# Mutating a nanobody against a bacteriocin immunity protein

The target is a bacterial protein, the bacteriocin immunity protein.

Target sequence: MKNNKFFNKILELTETALATPEIKKDKNLCEILEKVKDSAAKGEFYYDYKKEFQPAISGFTIRNGFSTPKVLLELLAEVKTPKAWSGL

Starting nanobody sequence, numbered sequentially rather than by an antibody scheme: EVQLVESGGGLVQPGGSLTLSCAASGFTFDDDPNAWYRQAPGKKRELVAGILFYDDLYYDDSVKGRFTISRDNAKNSVYLQMNSLRAEDTAVYYCARSTYSGSPMSPLVWGQGTLVTVSS

Here is the predicted structure of the unmutated complex.
Amino acid sequence: MKNNKFFNKILELTETALATPEIKKDKNLCEILEKVKDSAAKGEFYYDYKKEFQPAISGFTIRNGFSTPKVLLELLAEVKTPKAWSGL
Amino acid sequence: EVQLVESGGGLVQPGGSLTLSCAASGFTFDDDPNAWYRQAPGKKRELVAGILFYDDLYYDDSVKGRFTISRDNAKNSVYLQMNSLRAEDTAVYYCARSTYSGSPMSPLVWGQGTLVTVSS
């Protein structure tokens, strides 16, 4: 079951992440975030066929003094283990 | 407030083993990233091992195969099993935890450190 509320949430999160200064410096993470954003803009679930999303966030975290912006944790939770949204 | 207390450091001979423990108190989340850093005299603090999101594990190349990081969420504790210890592993070891309560950026909380000395 898909709905606009989920995709609007993903759009908001990816836009926030791409505007974050520490994230802007990480070209690999930005490229992946753009893919997630583009899927949500089309109303489509992001399918991580290359299994690249979580490693990109982990790599960023290691390079960023083991500190991760909260927006990336929210995105990881939504992309990897979608919340129930029945009735939306 | 999150507080971290390390224990288990001591003097050990080369080739020996130690288990470091890091007990957390205060408000934490099961998926908080946890790390072990070390600092030898006159050197910068360096990342040794970490548990990241969904138990994704990181090890520095110098300890890979010898050290194992693990956690026990029921005890709110993180461990570093150190095997095949070498003189160059001598350092103060620090537990660090990244928690996201109330902050858009999640700074590390540090323990006080525990000394590991590897010497004949």

Every structure and every change in binding described here is a computed prediction, not a measurement.

## p.Leu108Met

Modelling p.Leu108Met suggests poorer binding to the target. The mutation replaces a branched side chain in the binder's third complementarity-determining region (CDR3) with a more flexible one. Neither version is placed reliably on the target, so contacts cannot explain the difference. The starting sequence remains the working design.

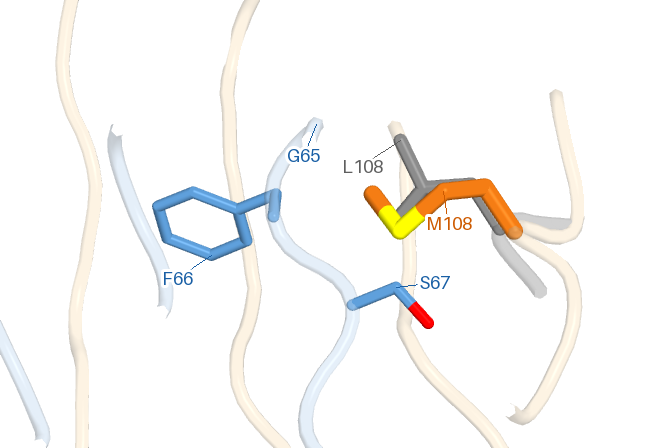
The p.Leu108Met site, with the old side chain gray, the new one orange, and target Gly65, Phe66 and Ser67 blue. Dashes in these pictures mark polar contacts in a single prediction; a bond that most other predictions lack is treated as absent in the text.

## p.Asp56Glu and p.Met105Trp

As a result of p.Asp56Glu and p.Met105Trp, predicted affinity rises, and a well-defined complex emerges. In CDR2, the longer Glu56 hydrogen-bonds to target Gln54 and Ser58. In CDR3, the broad indole of Trp105 lies against target Thr20, Glu22, Phe60, Ser67, Thr68 and Pro69. Extra reach and extra surface may both help, but their effects cannot be separated. Both mutations enter the working design.

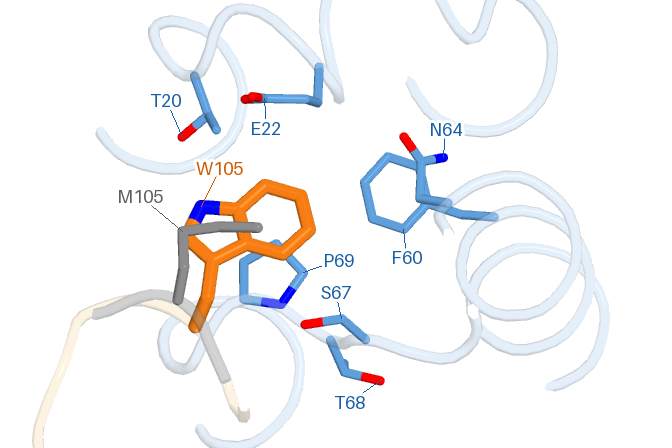
The p.Met105Trp site among target Thr20, Glu22, Phe60 and Pro69.

## p.Pro33Tyr and p.Ala35Leu

Together, p.Pro33Tyr and p.Ala35Leu make predicted binding much weaker. In the working design, both compact CDR1 residues rest against Phe66, in a target loop. Larger side chains probably take up the room this ring needs, although the mutant gives no dependable structure to confirm it. Neither mutation is kept.

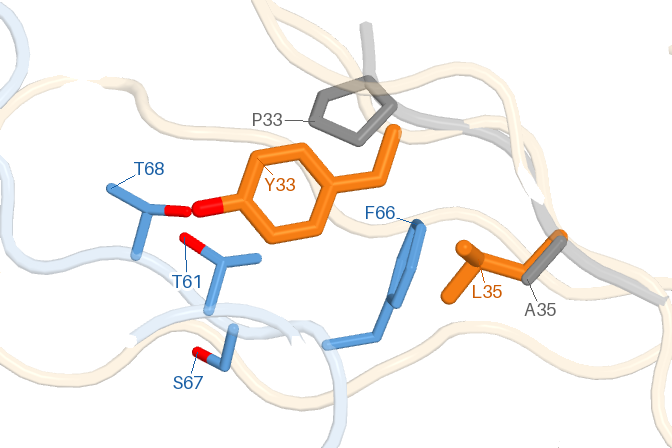
The p.Pro33Tyr and p.Ala35Leu mutant overlaid on the earlier pose, near target Thr61 and Phe66.

## p.Phe53Pro

Following p.Phe53Pro, the binder is expected to hold the target less tightly. Phe53 in CDR2 contacts target Ile57, Thr68, Leu73 and Leu76, and its backbone hydrogen-bonds to target Gln54. Proline removes the aromatic ring and constrains the backbone, either of which could explain why the mutant's placement becomes uncertain. Phe53 stays.

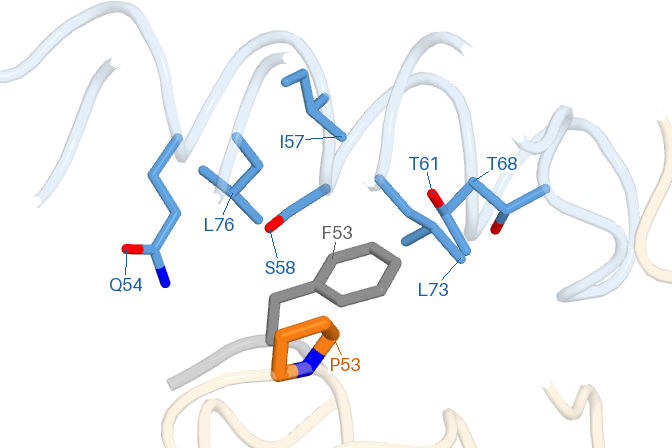
The p.Phe53Pro site with target Gln54, Ile57, Thr68, Leu73 and Leu76.

## p.Ala35Tyr and p.Trp105Ala

The mutant with p.Ala35Tyr and p.Trp105Ala is predicted to show far weaker binding than the working design. It puts a large CDR1 ring where alanine meets target Phe66, and strips away the CDR3 indole that covers target Phe60 and its neighbours. No convincing complex remains, perhaps through crowding, lost packing or both. The pair is discarded.

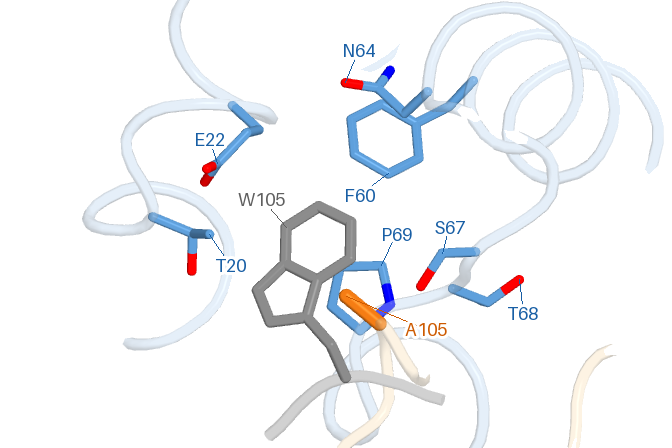
The p.Trp105Ala site overlaid on the earlier pose, near target Thr20, Glu22, Phe60 and Pro69.

## p.Asn34Glu and p.Leu108Met

Modelling p.Asn34Glu with p.Leu108Met suggests poorer binding. Position 34 in CDR1 still only grazes target Phe66, and Met108 rests on that ring as leucine does. Elsewhere, binder Ser106 loses its hydrogen bond to the backbone of target Thr68, which may account for the decline. The working design is unchanged.

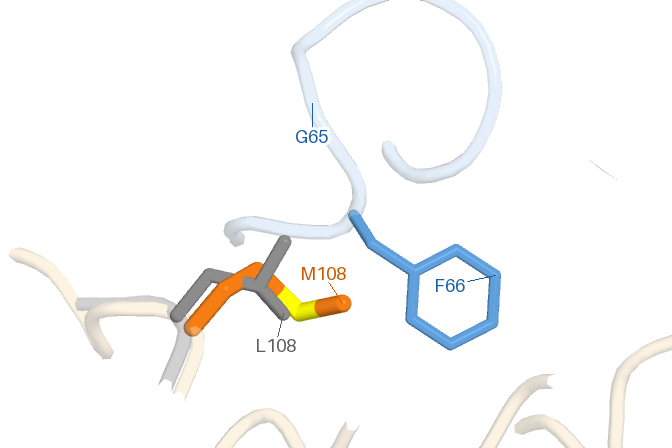
The p.Leu108Met site beside target Gly65 and Phe66.

## p.Ala35Phe and p.Tyr54Asp

As a result of p.Ala35Phe and p.Tyr54Asp, much predicted affinity is lost, and the binding arrangement becomes unclear. Phenylalanine again adds bulk beside target Phe66. In CDR2, a short, charged aspartate replaces the ring that lies against target Gln54 and Leu76, and is probably a poor partner for leucine. Either mutation could be responsible, and both are dropped.

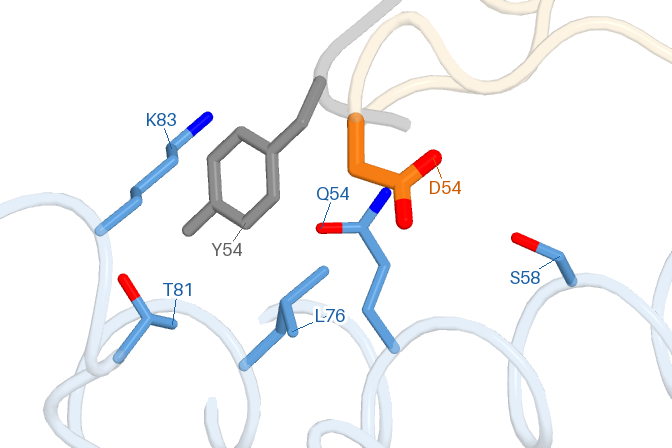
The p.Tyr54Asp site overlaid on the earlier pose, near target Gln54 and Leu76.

## p.Ala35Asn and p.Tyr54Trp

Combining p.Ala35Asn and p.Tyr54Trp makes computed binding much weaker, with no trustworthy structure. Asparagine brings a larger, polar group to target Phe66, while tryptophan enlarges the ring facing target Gln54 and Leu76. Every replacement of binder Ala35 so far adds size, which suggests a tight space, but each comes with a second mutation. Neither change is retained.

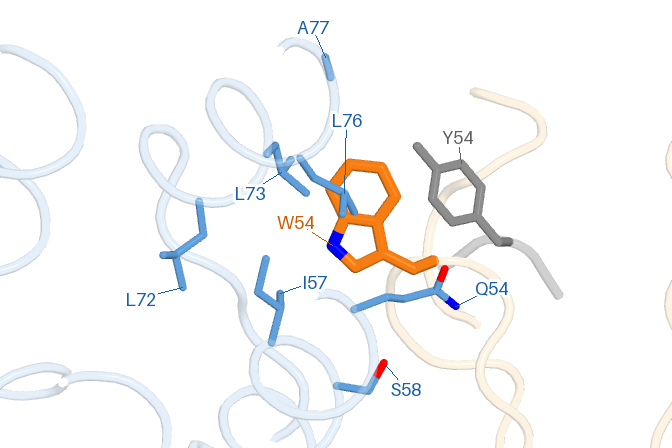
The p.Tyr54Trp site overlaid on the earlier pose, near target Gln54, Ile57, Leu73 and Leu76.

## p.Tyr54Val and p.Tyr100Ala

Following p.Tyr54Val and p.Tyr100Ala, the nanobody is expected to bind far less tightly. Two aromatic rings disappear, one from CDR2 against target Gln54 and Leu76, the other from CDR3 against target Lys70. The smaller replacements plausibly fall short of these partners, though their positions are uncertain. Both tyrosines stay.

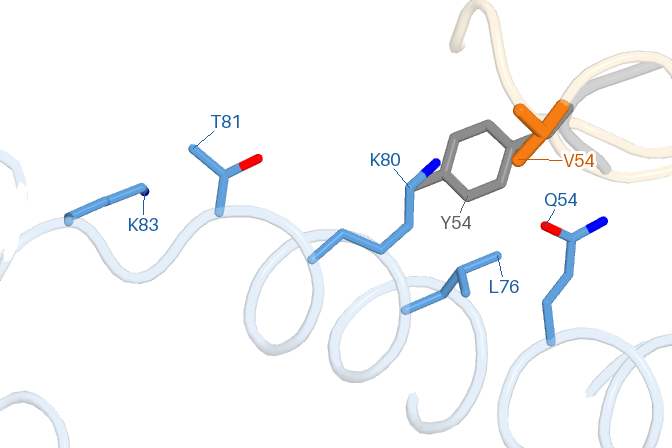
The p.Tyr54Val site with target Gln54, Leu76 and Lys80.

## p.Phe53Ile and p.Tyr100Phe

The mutant with p.Phe53Ile and p.Tyr100Phe is predicted to bind much more weakly than the working design, and finds no clear orientation. Isoleucine is hydrophobic but may not reproduce the fit of a flat ring among target Ile57, Leu73 and Leu76. Binder position 100, beside target Lys70, loses only its hydroxyl. Conservative as both mutations look, the pair is rejected.

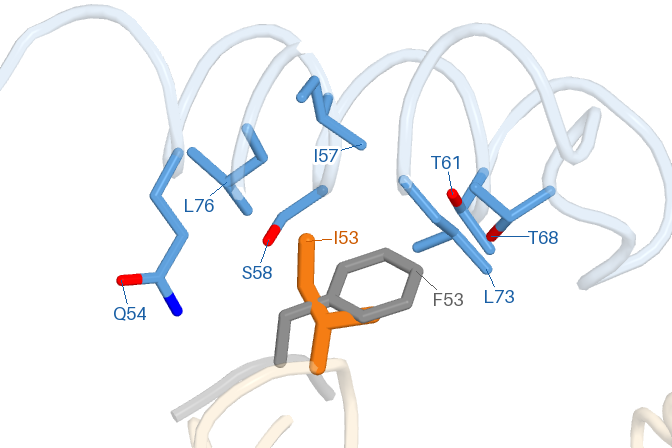
The p.Phe53Ile site among target Ile57, Thr68, Leu73 and Leu76.

## p.Leu52Tyr and p.Tyr100Arg

Modelling p.Leu52Tyr with p.Tyr100Arg suggests far poorer binding. Leu52 in CDR2 nestles among target Ser58, Thr61, Ile62 and Phe66, where tyrosine may be too large. Arginine at binder position 100 would bring positive charge toward target Lys70. Without a reliable mutant structure, both crowding and repulsion remain inferences. Neither mutation is kept.

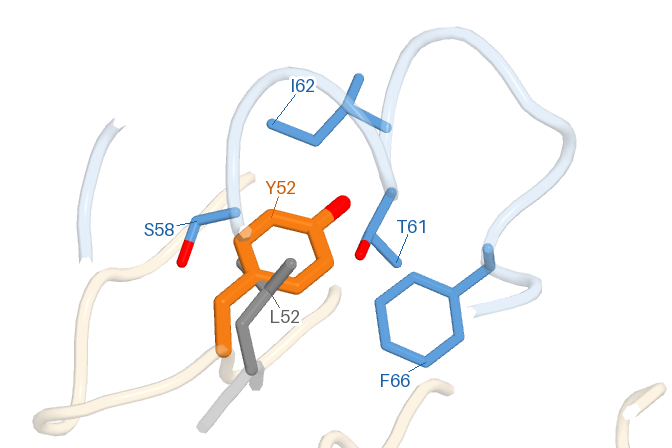
The p.Leu52Tyr site with target Ser58, Thr61, Ile62 and Phe66.

## p.Phe29Asp

As a result of p.Phe29Asp, predicted affinity is neither appreciably gained nor lost. Neither side chain at this CDR1 position makes lasting contact with the target, which probably explains why so drastic a swap is tolerated. The backbone of binder Ser103 gains a hydrogen bond to target Lys70 without evident benefit. The working design keeps Phe29.

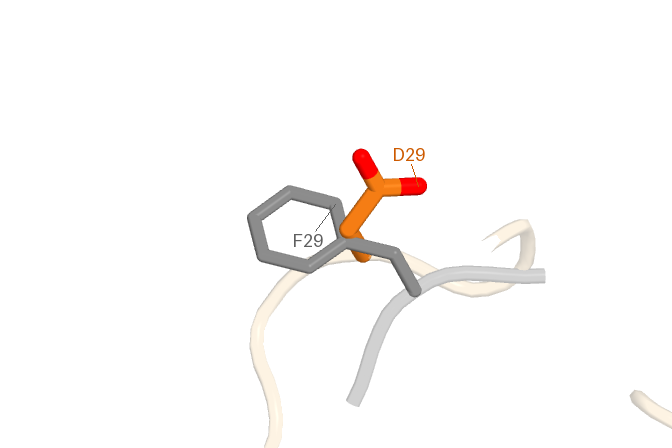
The p.Phe29Asp site, with no target residue near enough to draw.

## p.Gly50Glu and p.Ser103Thr

Together, p.Gly50Glu and p.Ser103Thr make predicted binding much weaker and leave the complex poorly defined. In the working design, Gly50 in CDR2 just brushes target Phe66, as Ser103 in CDR3 does target Lys70. A long, charged glutamate may fit badly beside the nonpolar ring, but an effect of threonine cannot be excluded. Both are set aside.

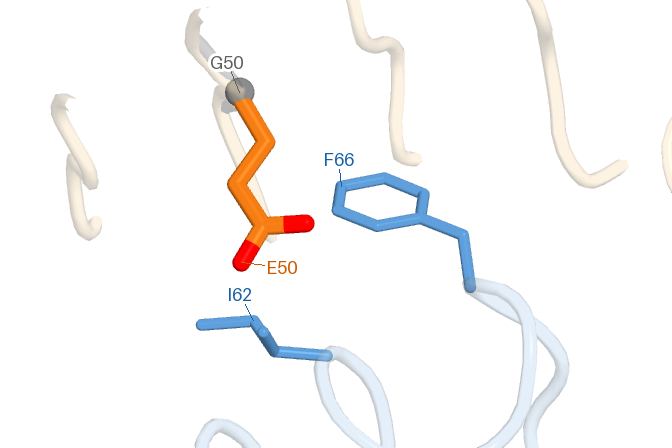
The p.Gly50Glu site overlaid on the earlier pose, near target Ile62 and Phe66.

## p.Asn34Thr

Following p.Asn34Thr, the nanobody is expected to bind about as tightly as the working design. Threonine, like asparagine, makes only marginal contact with target Phe66, so this exchange of small polar residues in CDR1 seems to matter little. The mutant is not adopted.

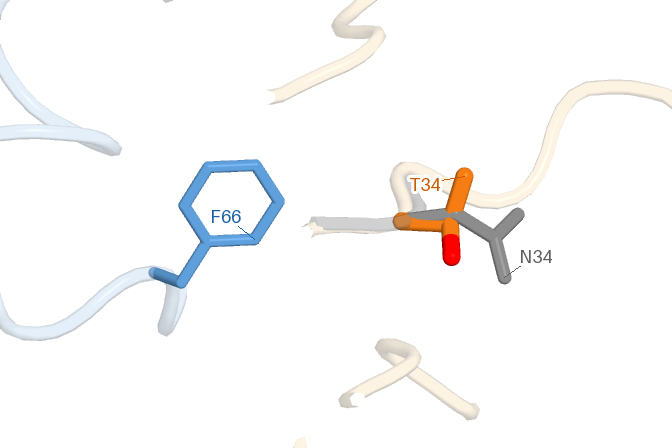
The p.Asn34Thr site beside target Phe66.

## p.Ser101Asp and p.Trp105Phe

The mutant with p.Ser101Asp and p.Trp105Phe, both in CDR3, is predicted to show far weaker binding and cannot be positioned with confidence. Phenylalanine may be too small to span the target patch from Thr20 and Glu22 across to Pro69. Binder Ser101 has no persistent target contact, but a new charge there could disturb the loop. Neither is carried forward.

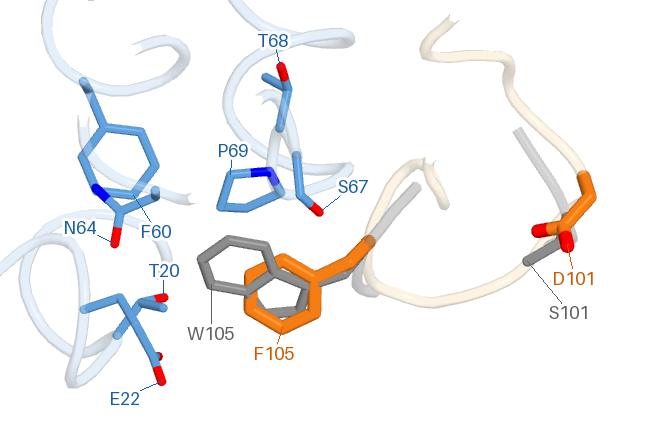
The p.Trp105Phe and p.Ser101Asp sites with target Thr20, Glu22, Phe60 and Pro69.

## p.Asn34Thr and p.Pro107Arg

Modelling p.Asn34Thr with p.Pro107Arg suggests much better binding. Since p.Asn34Thr alone is roughly neutral, the gain points to the CDR3 arginine, by itself or in concert with threonine.

The contacts do not explain it. Binder Thr34 still only skims target Phe66, Arg107 gives up proline's light touch on target Ser67 without finding a steady partner, and binder Phe53 loses contact with target Leu76. Removing proline might let CDR3 settle more favorably. Both mutations join the working design.

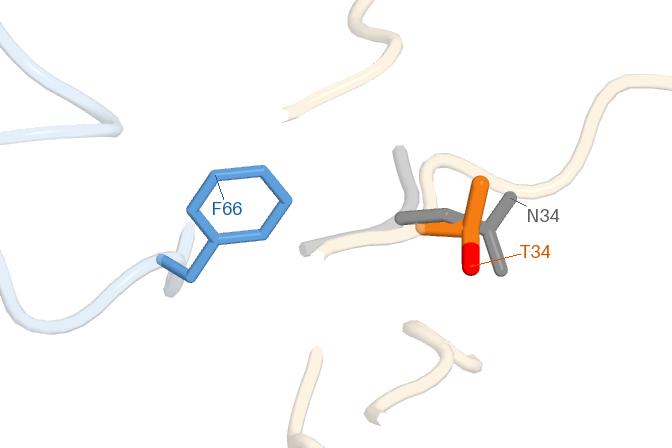
The p.Asn34Thr site of the double mutant, beside target Phe66.

## p.Glu56Leu and p.Ser106Met

As a result of p.Glu56Leu and p.Ser106Met, predicted affinity falls. Leu56 in CDR2 trades a hydrogen bond to target Ser58 for packing against target Gln54. Met106 in CDR3 leans on target Thr68 and Leu73 and keeps the backbone pairing with Thr68, but loses serine's side-chain bond to that residue and its backbone bond to target Ser67.

Elsewhere, binder Phe53 regains target Leu76, and the backbones of binder Ser101 and Ser103 bond to target Lys70. However, binder Leu47 parts from target Phe66, binder Trp105 parts from target Phe60, and binder Tyr100 loses its bond to the target Thr68 backbone. The new contacts apparently do not repay those lost, and the pair is dropped.

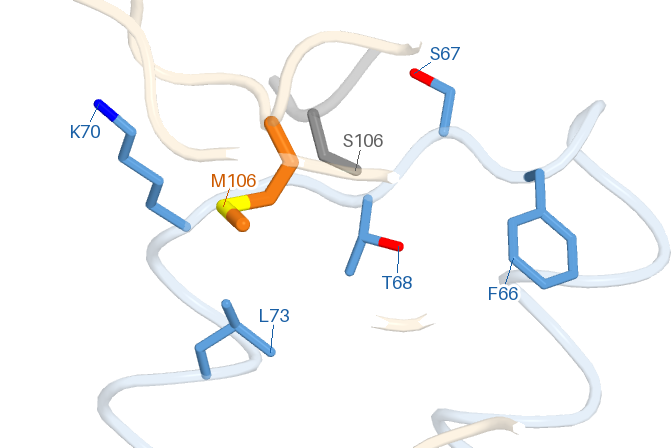
The p.Ser106Met site with target Ser67, Thr68, Lys70 and Leu73.

## p.Thr99Ile

The p.Thr99Ile mutation makes predicted binding stronger. Neither residue at this CDR3 position consistently touches the target, but binder Ser106 gains a hydrogen bond to the backbone of target Phe66. Isoleucine keeps threonine's branching while adding hydrophobic surface, and may act indirectly by steadying the loop. It enters the working design.

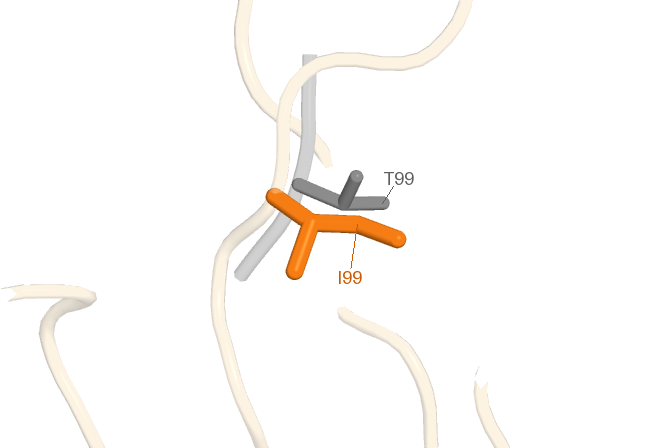
The p.Thr99Ile site, with no target residue close enough to show.

## p.Gly50Ser and p.Ser98Val

Following p.Gly50Ser and p.Ser98Val, the nanobody is expected to bind far less tightly. Ser50 in CDR2, Val98 in CDR3 and framework Tyr37 now all press against target Phe66. Yet valine cannot make Ser98's hydrogen bond to that residue's backbone, and binder Phe53 and Trp105 lose target Thr68 and Phe60, respectively. The missing bond and crowding around the ring are both plausible causes. Neither mutation is kept.

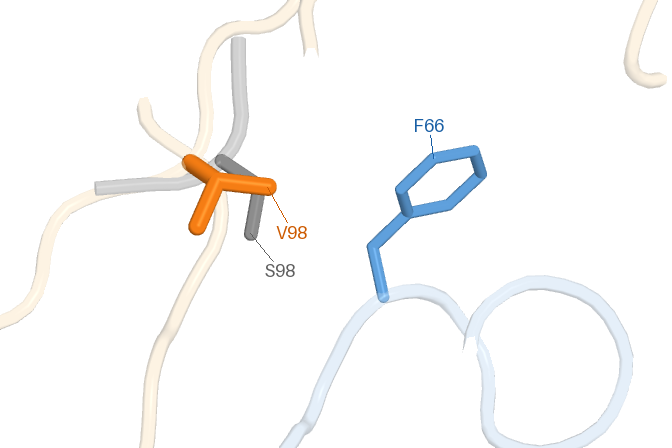
The p.Ser98Val site beside target Phe66.

## The resulting design

The best design overall is the p.Thr99Ile mutant, which also carries p.Asn34Thr, p.Asp56Glu, p.Met105Trp and p.Pro107Arg. It is predicted to bind far better than the starting nanobody, through a confidently modelled interface.

Final sequence: EVQLVESGGGLVQPGGSLTLSCAASGFTFDDDPTAWYRQAPGKKRELVAGILFYDELYYDDSVKGRFTISRDNAKNSVYLQMNSLRAEDTAVYYCARSIYSGSPWSRLVWGQGTLVTVSS

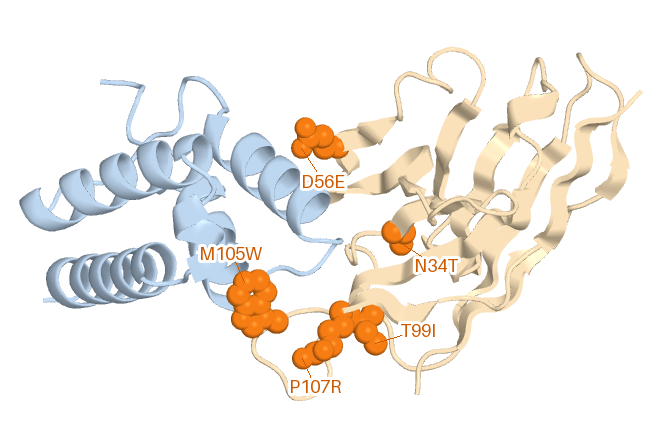
The whole final complex, with the target pale blue, the binder pale orange and the mutated side chains as orange spheres.

## What the predictions favor

The predictions favor a binder that surrounds target Phe66 without crowding it. Binder Pro33, Ala35, Leu47, Leu52 and Leu108 supply a nonpolar lining, and Gly50 leaves room. Every mutant that enlarges position 33, 35, 50 or 52 fares much worse, although each carries two mutations.

Around this site, they favor aromatic side chains on the binder: Phe53 against target Ile57 and Leu73, Tyr54 against target Gln54 and Leu76, Tyr100 along target Lys70, and Trp105 across the patch around target Phe60. Binder Tyr58 also contacts target Ile62, though it is never varied.

They also favor well-placed polar groups, with binder Glu56 reaching target Gln54 and Ser58, and the hydroxyls of binder Ser98, Tyr100 and Ser106 bonding to the target backbone at Phe66 and Thr68. Predicted gains can come without direct contact, as at CDR3 positions 99 and 107. The changes to avoid, on this evidence, are adding bulk around target Phe66, shrinking the contacting aromatic rings, and exchanging hydrogen bonds for hydrophobic contact alone.